# Shaping a minibinder for an archaeal DUF1947 protein

A tyrosine sits on a loop with a lysine close by on either side, offering a binder an aromatic ring framed by positive charge. The loop belongs to our target, a DUF1947 domain-containing protein from a Candidatus Bathyarchaeota archaeon. The sequence used here may be just one domain of it.

Target sequence: MSISRRTLSHKEVKVLASQLSSFKDYLNLEGGRVSVEVARSNGVDIFFIGRVPLLFKSGGIIAPTLLFESYLSSLGRIVVDMGAVAHVCNGANIMAPGVKSVHGIFQDGSFVTVVDEKYGKTLAVGRALYSSESMVNISRGVVVENIHYVGDKIYRIYKSA

The starting binder is a helical miniprotein of 63 residues: DKRRKFEALLRYLKKRFSPEGYFELFILMQKMDEEVLDFFLKLVKNSNLSPSQVIAIFEYYAK

Co-folded model of the target and the binder:
């Protein structure tokens, strides 16, 4: 298991920042005092910003980790019943019948959080397959693609790094 | 009752985990109220989650 962290050069940070426009208001990359590190394992890059793993890159997408709390709190929130927790934390996509409520304003393709109905814990970062307005009218089928969840491969990489 | 649920959950964990695994979970369980214990009992009984997935979920909910 070779999980090593490397500090990015100033030039590398500028390149990364150009790819992170949707996250920029939640990051201070160009303020000069925040270190940026990368850890690579099994085709996944984990970006540590201020020593916190905030972002990952996998399969050509850059997405927030479950530790990027300020960004996640800005996202739409998909509340699922407690029966869905084990399925979500095993990688299942979110099906319409499992959705208890939809909060926030978002378009299809947006990142959203998947949250349990009872304890309010964020179980996963997903990609909405419908806008917030449309999703409330979907009664069956997949409504959120599961991108990153508690206990997945990505989670385990940054918990161990 | 909390004690009953605690003992039931521990019994299921001992079936699925090595001593090192379920001891870690046992420590986390000390911090849980009856409602959380009942949730985890149902989760463990009704899923085929791997030991590492169960540990991750327990740790996540315990903080």
């Amino acid at each position: 298991m070779s999980i090593s962290r490397r500090t990015l050069s100033h030039k590398e940070v500028k390149v990364l920042a150009s790819q992170l426009s949707s996250f920029k208001d939640y990051l201070n990359l160009e303020g000069g005092r925040v270190s940026v590190e990368v850890a690579r394992s099994n085709g996944v890059d984990i970006f540590f910003i201020g020593r916190v793993p905030l972002l990952f890159k996998s399969g050509g997408i850059i997405a927030p980790t479950l530790l990027f709390e300020s960004y996640l709190s800005s996202l739409g929130r998909i509340v699922v019943d407690m029966g869905a927790v084990a399925h979500v934390c095993n990688g299942a996509n979110i099906m319409a019948p499992g959705v208890k409520s939809v909060h926030g304003i978002f378009q299809d393709g947006s990142f959203v959080t998947v949250v349990d109905e009872k304890y309010g814990k964020t179980l996963a970062v997903g990609r909405a397959l419908y806008s917030s307005e449309s999703m409330v009218n979907i009664s069956r089928g997949v409504v959120v693609e599961n991108i990153h969840y508690v206990g997945d491969k990505i989670y385990r990489i940054y918990k161990s790094a | 009752d909390k004690r009953r649920k605690f003992e039931a959950l521990l019994r299921y964990l001992k079936k699925r985990f090595s001593p090192e695994g379920y001891f870690e979970l046992f420590i986390l369980m000390q911090k849980m109220d009856e409602e959380v214990l009942d949730f985890f009992l149902k989760l463990v009984k009704n899923s085929n989650l791997s030991p590492s997935q169960v540990i991750a979920i327990f740790e996540y909910y315990a903080k």

On the target, that tyrosine is Tyr119, with Asp116, Lys118 and Lys121 nearby. One helix adds Met82, Val85, Ala86, Cys89 and Asn90 to the site, while Val150 and Tyr155 form another patch. The binder meets these mainly with its third and fourth helices.

All structures and outcomes here are computed, not measured, and real binding may differ. Every mutation is in the binder, and each variant is built on and compared with the baseline, the best design up to that point.

1. What happens when tyrosine 60 is changed to leucine? Prediction: the modelled interface improves. On the binder's fourth helix, Tyr60 lies against the target's Lys121, Thr122, Val150 and Tyr155 and hydrogen bonds with the first two. Leucine keeps only a contact with Lys121, and the binder's Tyr61 loses touch with the target's Leu123. However, the binder's Ala56 now reaches Val150 and Tyr155, so the smaller side chain may let the helix settle more comfortably. Leu60 is carried forward.

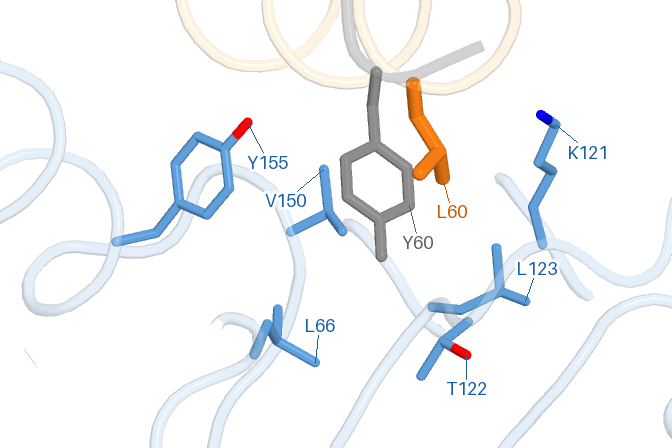
Tyrosine 60 to leucine beside the target's Lys121, Thr122, Val150 and Tyr155, with the old side chain gray, the new one orange and target residues blue. In every panel, a dashed line is a polar contact in that particular model; the description keeps to bonds found in a majority of the models.

2. How does the design fare with phenylalanine 39 to tyrosine, serine 47 to aspartate, glutamate 59 to glutamine and leucine 60 to aspartate? Prediction: it ranks far lower, and the model cannot place it reliably. In the baseline, Phe39 on the third helix covers the target's Met82 and Val85, and Leu60 rests against Lys121. Ser47 and Glu59 only graze the target. Adding polarity at two nonpolar contacts is a plausible cause, though the mutations cannot be judged separately.

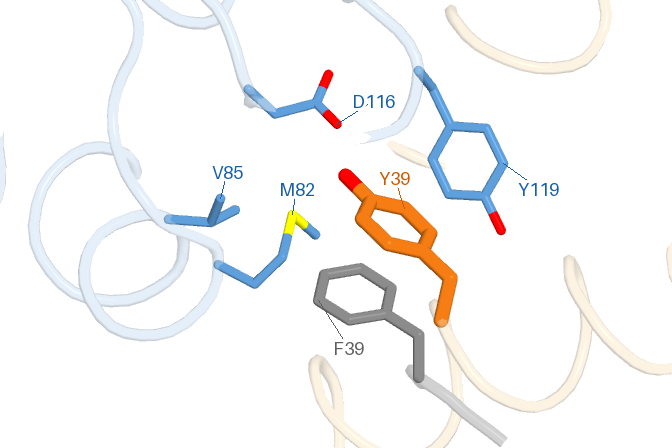
Phenylalanine 39 to tyrosine, with the target's Met82, Val85, Asp116 and Tyr119.

3. What about glutamate 35 to leucine, leucine 43 to phenylalanine, alanine 56 to glutamate and leucine 60 to glutamate? Prediction: the set is computed to be highly unfavorable, with no dependable binding arrangement. It removes the charge that pairs Glu35 with the target's Lys118 and enlarges the side chain facing Ala86. It also puts acids where the binder meets Val150, Tyr155 and Lys121. A nearby lysine may be too little compensation if those acids must shed water to fit.

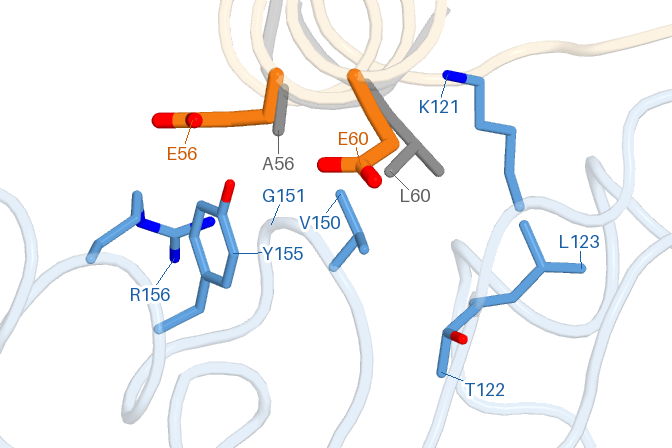
Alanine 56 to glutamate and leucine 60 to glutamate, near the target's Lys121, Val150 and Tyr155.

4. What does phenylalanine 58 to methionine do? Prediction: this mutation stabilizes the complex in the model. Neither side chain at this fourth-helix position keeps steady contact with the target. Elsewhere, the binder's Glu35 lies less closely against the target's Lys118 but retains the salt bridge. The contacts do not explain the gain, which might come from the binder's internal packing. Met58 joins the baseline.

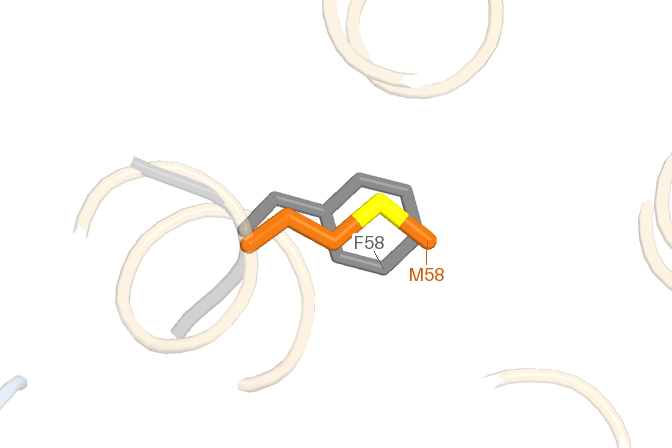
Phenylalanine 58 to methionine, with no target residue close enough to draw.

5. What follows from tyrosine 61 to asparagine? Prediction: the variant ranks much lower, and its position on the target becomes uncertain. Near the end of the fourth helix, Tyr61 hydrogen bonds to the target's Asp116 and fits against Asp116, Tyr119 and Lys121. Asparagine can also donate a hydrogen bond, but it probably lacks both the reach and the broad surface this spot needs.

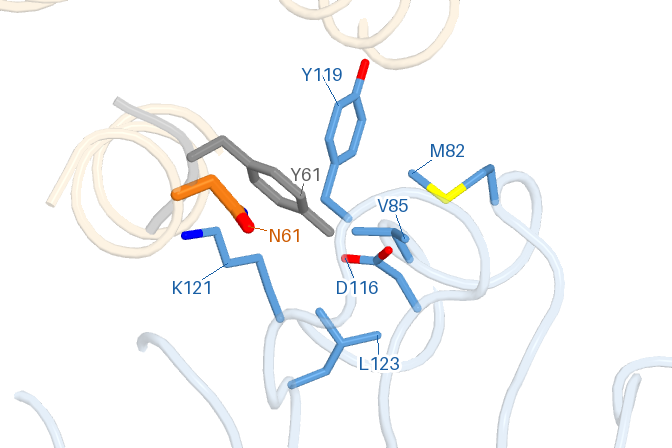
Tyrosine 61 to asparagine, with the variant laid onto the baseline's pose near the target's Asp116, Tyr119 and Lys121.

6. How do glutamate 35 to aspartate, phenylalanine 39 to glutamate, leucine 43 to phenylalanine and tyrosine 61 to phenylalanine work together? Prediction: the modelled interface deteriorates sharply. Asp35 keeps the salt bridge to the target's Lys118 and adds a hydrogen bond to Tyr119, while Phe43 and Phe61 both touch more target residues than their predecessors. But Phe61 has no hydroxyl to offer Asp116, Glu39 merely brushes Met82, and the binder's Leu49 leaves Ala86. The lost hydrogen bond and the charge beside a greasy patch are both reasonable suspects.

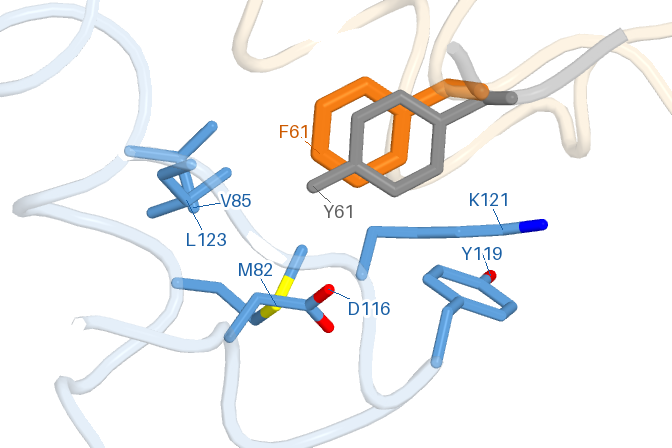
Tyrosine 61 to phenylalanine, among the target's Val85, Asp116, Tyr119, Lys121 and Leu123.

7. What is the effect of arginine 16 to lysine, glycine 21 to aspartate and alanine 62 to lysine? Prediction: the combination is computed to be favorable. These positions lie in the first helix, second helix and tail, and none steadily touches the target before or after. The binder's Glu35 regains its close fit against the target's Lys118. Replacing a flexible glycine may steady the second helix, but no single mutation can take the credit. All three are kept.

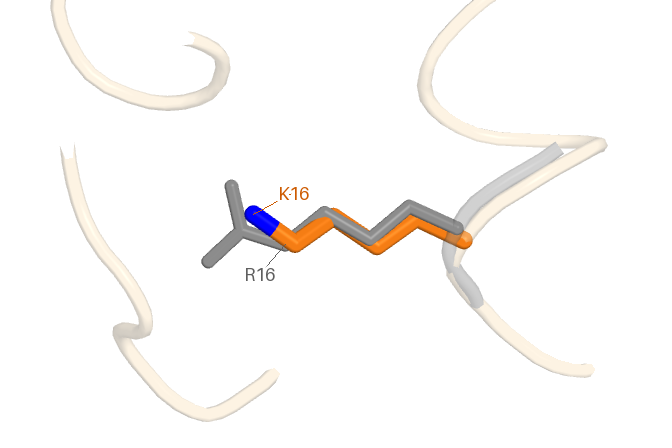
Arginine 16 to lysine, with no target residue near enough to show.

8. Does glutamate 59 to aspartate change the picture? Prediction: the ranking is essentially unchanged. Glu59, on the fourth helix, has no lasting target contact, whereas Asp59 forms a salt bridge with the target's Lys159. Charge pairs at an exposed edge often contribute little because water competes for both partners, which may be the case here. The baseline keeps Glu59.

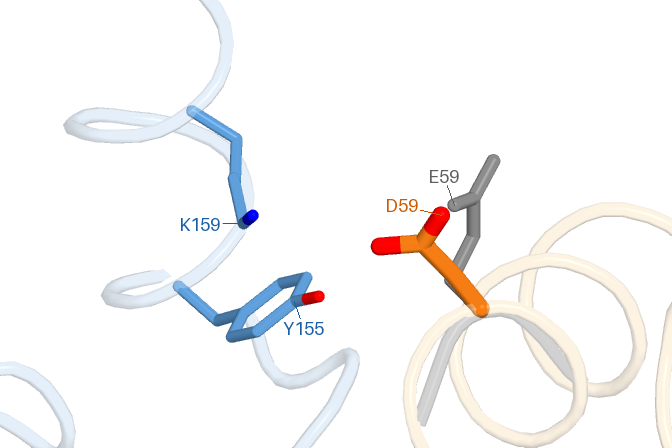
Glutamate 59 to aspartate, beside the target's Tyr155 and Lys159.

9. What comes of glutamate 35 to aspartate, glutamine 53 to tyrosine and alanine 56 to methionine? Prediction: together they are expected to destabilize the complex severely. Asp35 holds on to the target's Lys118 and also engages Tyr119. Tyr53 gives up glutamine's hydrogen bond to Asn90 and lies against Arg156. Met56 extends beyond Tyr155 to Gly151 and Arg156, and the binder's Ser52 hydrogen bonds to that arginine too. Two larger side chains a turn apart may crowd the fourth helix, although the contacts alone do not account for such a drop.

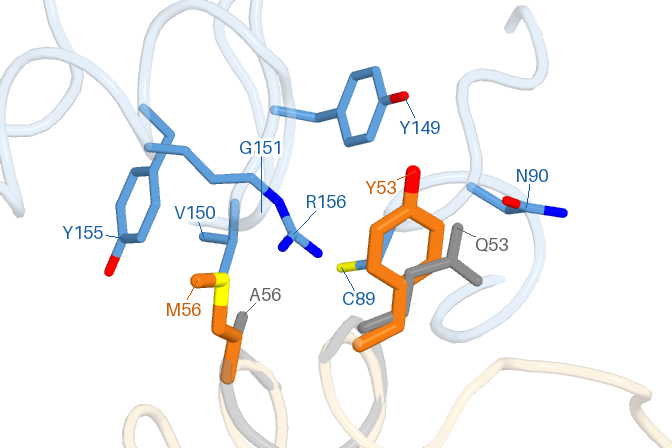
Alanine 56 to methionine and glutamine 53 to tyrosine, with the target's Asn90, Gly151, Tyr155 and Arg156.

10. Where do phenylalanine 39 to tryptophan, glutamine 53 to asparagine and alanine 56 to valine lead? Prediction: this variant ranks lower. Trp39 covers the same target residues as phenylalanine, Met82 and Val85. The shorter Asn53 hydrogen bonds to Arg156 instead of Asn90, and Val56 adds Val150 and Gly151 to its contact with Tyr155. The bulkier ring, the switched partner or valine's weak preference for helices could each contribute.

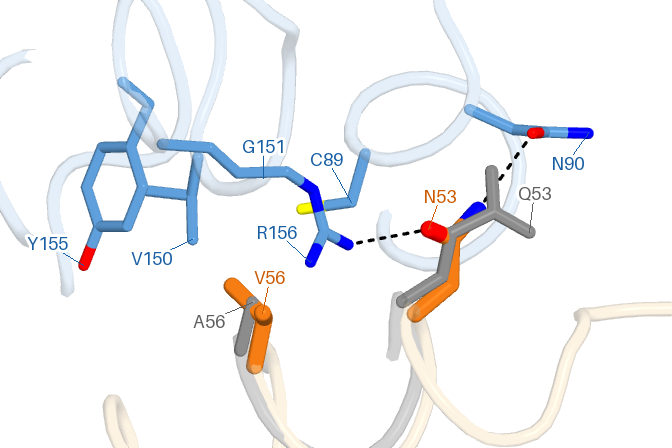
Alanine 56 to valine and glutamine 53 to asparagine, near the target's Asn90, Val150, Tyr155 and Arg156.

11. What happens with arginine 11 to lysine, leucine 13 to alanine, glutamine 30 to lysine and leucine 41 to tyrosine? Prediction: the modelled interface deteriorates. None of these residues, spread over the first three helices, has a steady partner on the target in either form. Even so, the binder's Ala56 loses contact with the target's Tyr155. Replacing two leucines may disturb the packing that holds the binding helices in place.

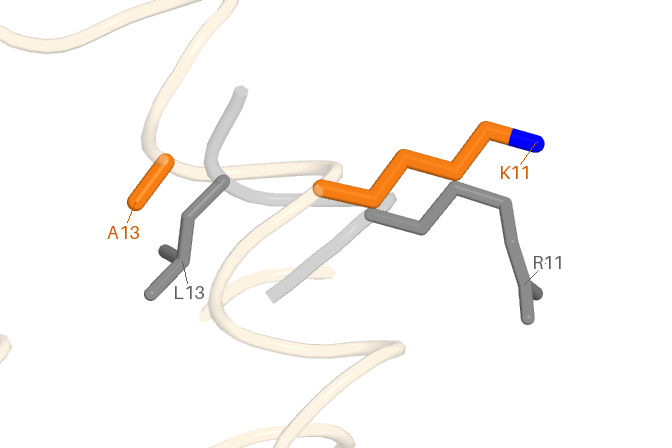
Arginine 11 to lysine and leucine 13 to alanine, with no target residue within drawing distance.

12. How does the complex respond to glutamate 35 to proline, alanine 56 to phenylalanine and isoleucine 57 to valine? Prediction: it ranks about level with the baseline, which stays in place. Pro35 forfeits the salt bridge to the target's Lys118, Phe56 spreads across Gly151, Tyr155 and Arg156, and Val57 still meets Cys89. The binder's Gln53 trades Asn90 for hydrogen bonds to the backbone of Cys89 and Val150, and its Ser52 bonds to Arg156. Gains may be offsetting losses. At least in this setting, the salt bridge is dispensable and a large residue fits at position 56.

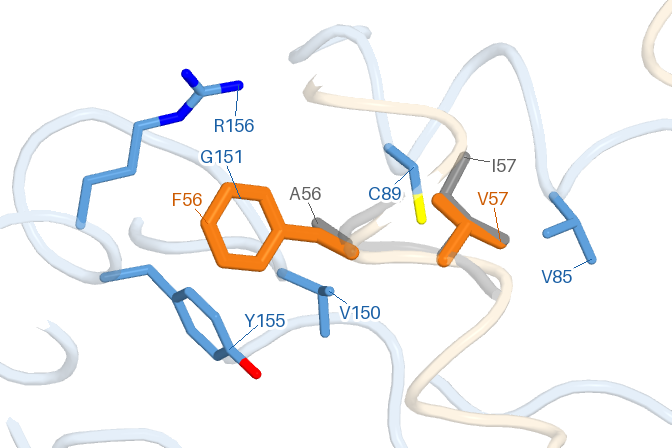
Alanine 56 to phenylalanine and isoleucine 57 to valine, with the target's Cys89, Gly151, Tyr155 and Arg156.

13. What does tyrosine 61 to leucine bring? Prediction: the mutation is computed to be strongly unfavorable. Leucine still touches the target's Tyr119 and Lys121 but loses all contact with Asp116, including the hydrogen bond. Asparagine offers polarity here and leucine offers nonpolar bulk, yet each ranks far below tyrosine. The site seems to call for a ring with a hydroxyl at its tip.

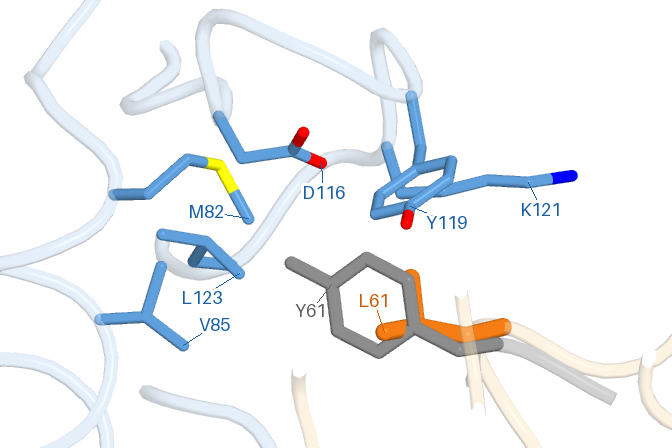
Tyrosine 61 to leucine, facing the target's Asp116, Tyr119 and Lys121.

14. What about aspartate 1 to serine, proline 19 to glutamine, leucine 25 to methionine and serine 50 to threonine? Prediction: the variant ranks higher. The mutations fall at the N-terminus, in the second helix and in the loop before the fourth helix. None makes steady contact with the target, so the interface offers no direct explanation, and an effect on the binder's own fold is only a possibility. All four enter the baseline.

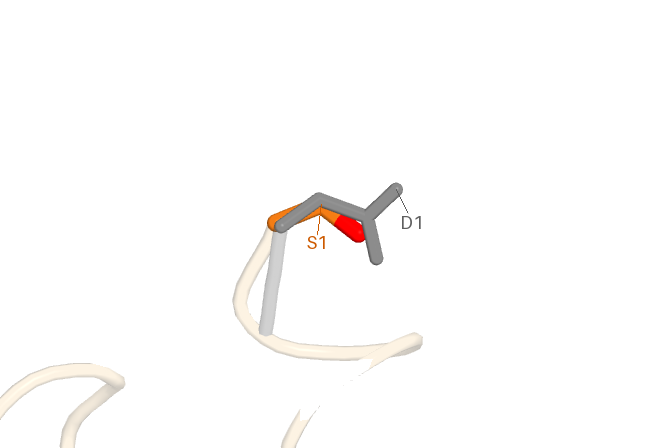
Aspartate 1 to serine, with no target residue close enough to appear.

15. How do glutamate 35 to asparagine, phenylalanine 39 to isoleucine, leucine 49 to aspartate and tyrosine 61 to leucine perform? Prediction: the design drops far down the ranking, and no reliable complex emerges. In the baseline, these positions engage the target's Lys118, the Met82 and Val85 patch, Ala86 and Asn90, and the Asp116 region, respectively. Leu61 is already costly alone, so this result says little about the other three mutations.

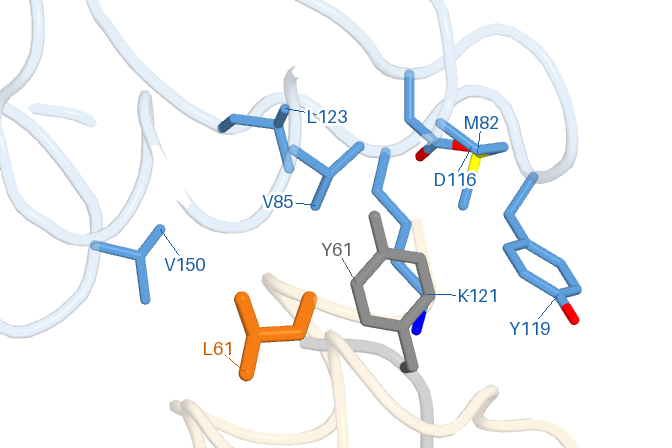
Tyrosine 61 to leucine, with the target's Val85, Asp116, Tyr119 and Lys121.

16. What results from glutamate 35 to tyrosine, phenylalanine 39 to glutamine and leucine 43 to phenylalanine? Prediction: these third-helix mutations are expected to destabilize the complex. Tyr35 exchanges the salt bridge for contacts with the target's Met82, Lys118 and Tyr119, while Gln39 only skims Met82. Phe43 adds Val85 to its contact with Ala86. The binder's Tyr61 also reaches Val85, but its Leu49 slips off Ala86. Rings on either side apparently do not make up for the one removed at position 39, though no mutation is isolated.

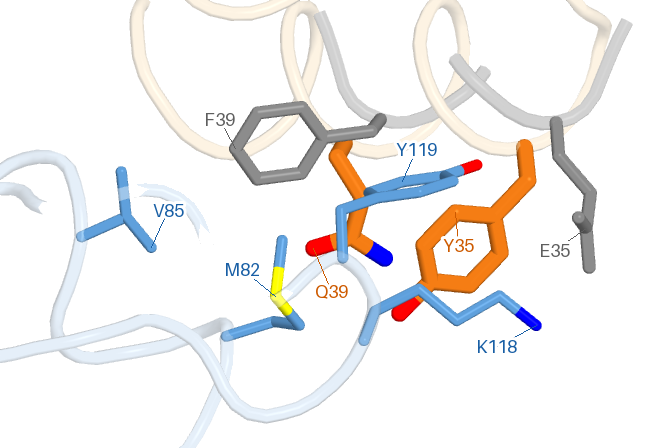
Glutamate 35 to tyrosine and phenylalanine 39 to glutamine, near the target's Met82, Val85, Lys118 and Tyr119.

17. What happens on changing leucine 49 to methionine? Prediction: the modelled interface deteriorates greatly. From the loop between the third and fourth helices, Leu49 rests on the target's Ala86 and Asn90. Methionine leaves both and touches Cys89 instead. Since both side chains are hydrophobic, shape probably matters, with branched leucine fitting this surface better than a long, flexible chain.

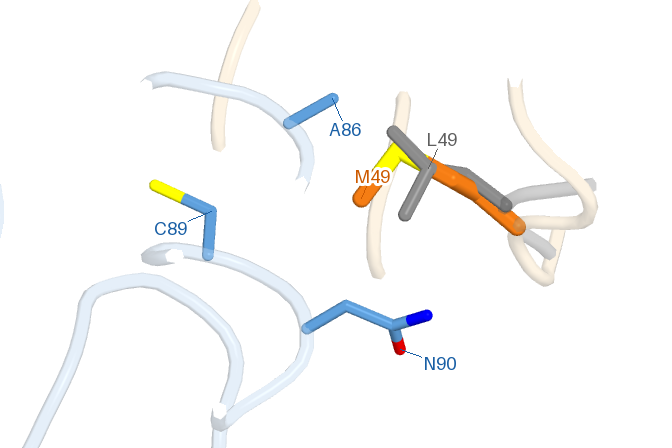
Leucine 49 to methionine, beside the target's Ala86, Cys89 and Asn90.

18. How does isoleucine 57 to proline turn out? Prediction: it is computed to be very unfavorable. Ile57 sits against the target's Cys89, whereas proline makes only glancing contact with Cys89 and Val150. The binder's Phe39 also loses Met82 and its Leu49 loses Ala86, although Tyr61 gains Val85. Proline cannot donate a backbone hydrogen bond, so it likely distorts the fourth helix and shifts the wider interface.

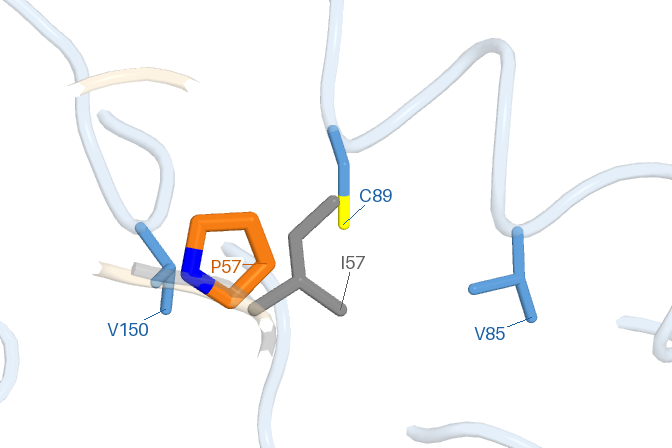
Isoleucine 57 to proline, with the target's Val85, Cys89 and Val150.

The best design is variant 14, which combines its own mutations with those of variants 1, 4 and 7. It ranks far above the starting binder, and its interface is predicted with confidence.

Final sequence: SKRRKFEALLRYLKKKFSQEDYFEMFILMQKMDEEVLDFFLKLVKNSNLTPSQVIAIMELYKK

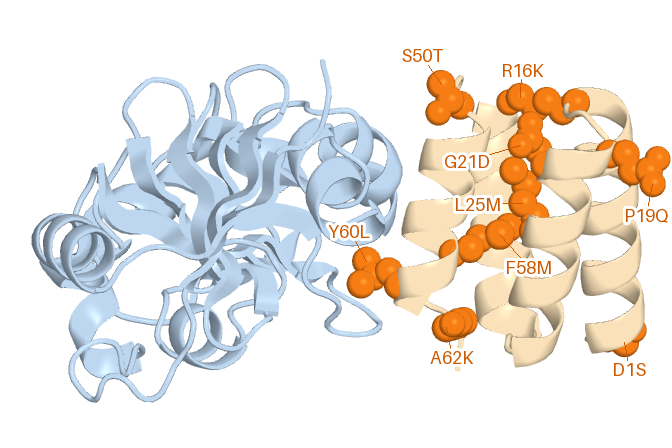
The final complex, with the target pale blue, the binder pale orange and side chains that differ from the start as orange spheres.

So what does this target want from a binder? The predictions most clearly favor tyrosine at binder position 61, with its ring against the target's Tyr119 and Lys121 and its hydroxyl bonded to Asp116. They also favor leucine at 49 over the target's Ala86 and Asn90, a branched nonpolar residue at 57 against Cys89, and leucine rather than tyrosine at 60 beside Lys121.

The binder's Phe39 covers the target's Met82 and Val85, and its Leu43 meets Ala86. Every variant replacing either ranks lower, though always with other mutations present. The binder's Val36 adds a nonpolar contact with Tyr119. Its Glu35, Gln53 and Ala56 pair with the target's Lys118, Asn90 and Tyr155, but these contacts appear more negotiable.

The predictions argue against asparagine or leucine at 61, methionine at 49 and proline at 57, and more tentatively against acids at the binder's nonpolar contacts. Extra contacts alone do not earn a higher rank. Apart from Leu60, every retained mutation lies outside steady contact with the target, so the predictions favor preserving the main contacts while refining the scaffold behind them.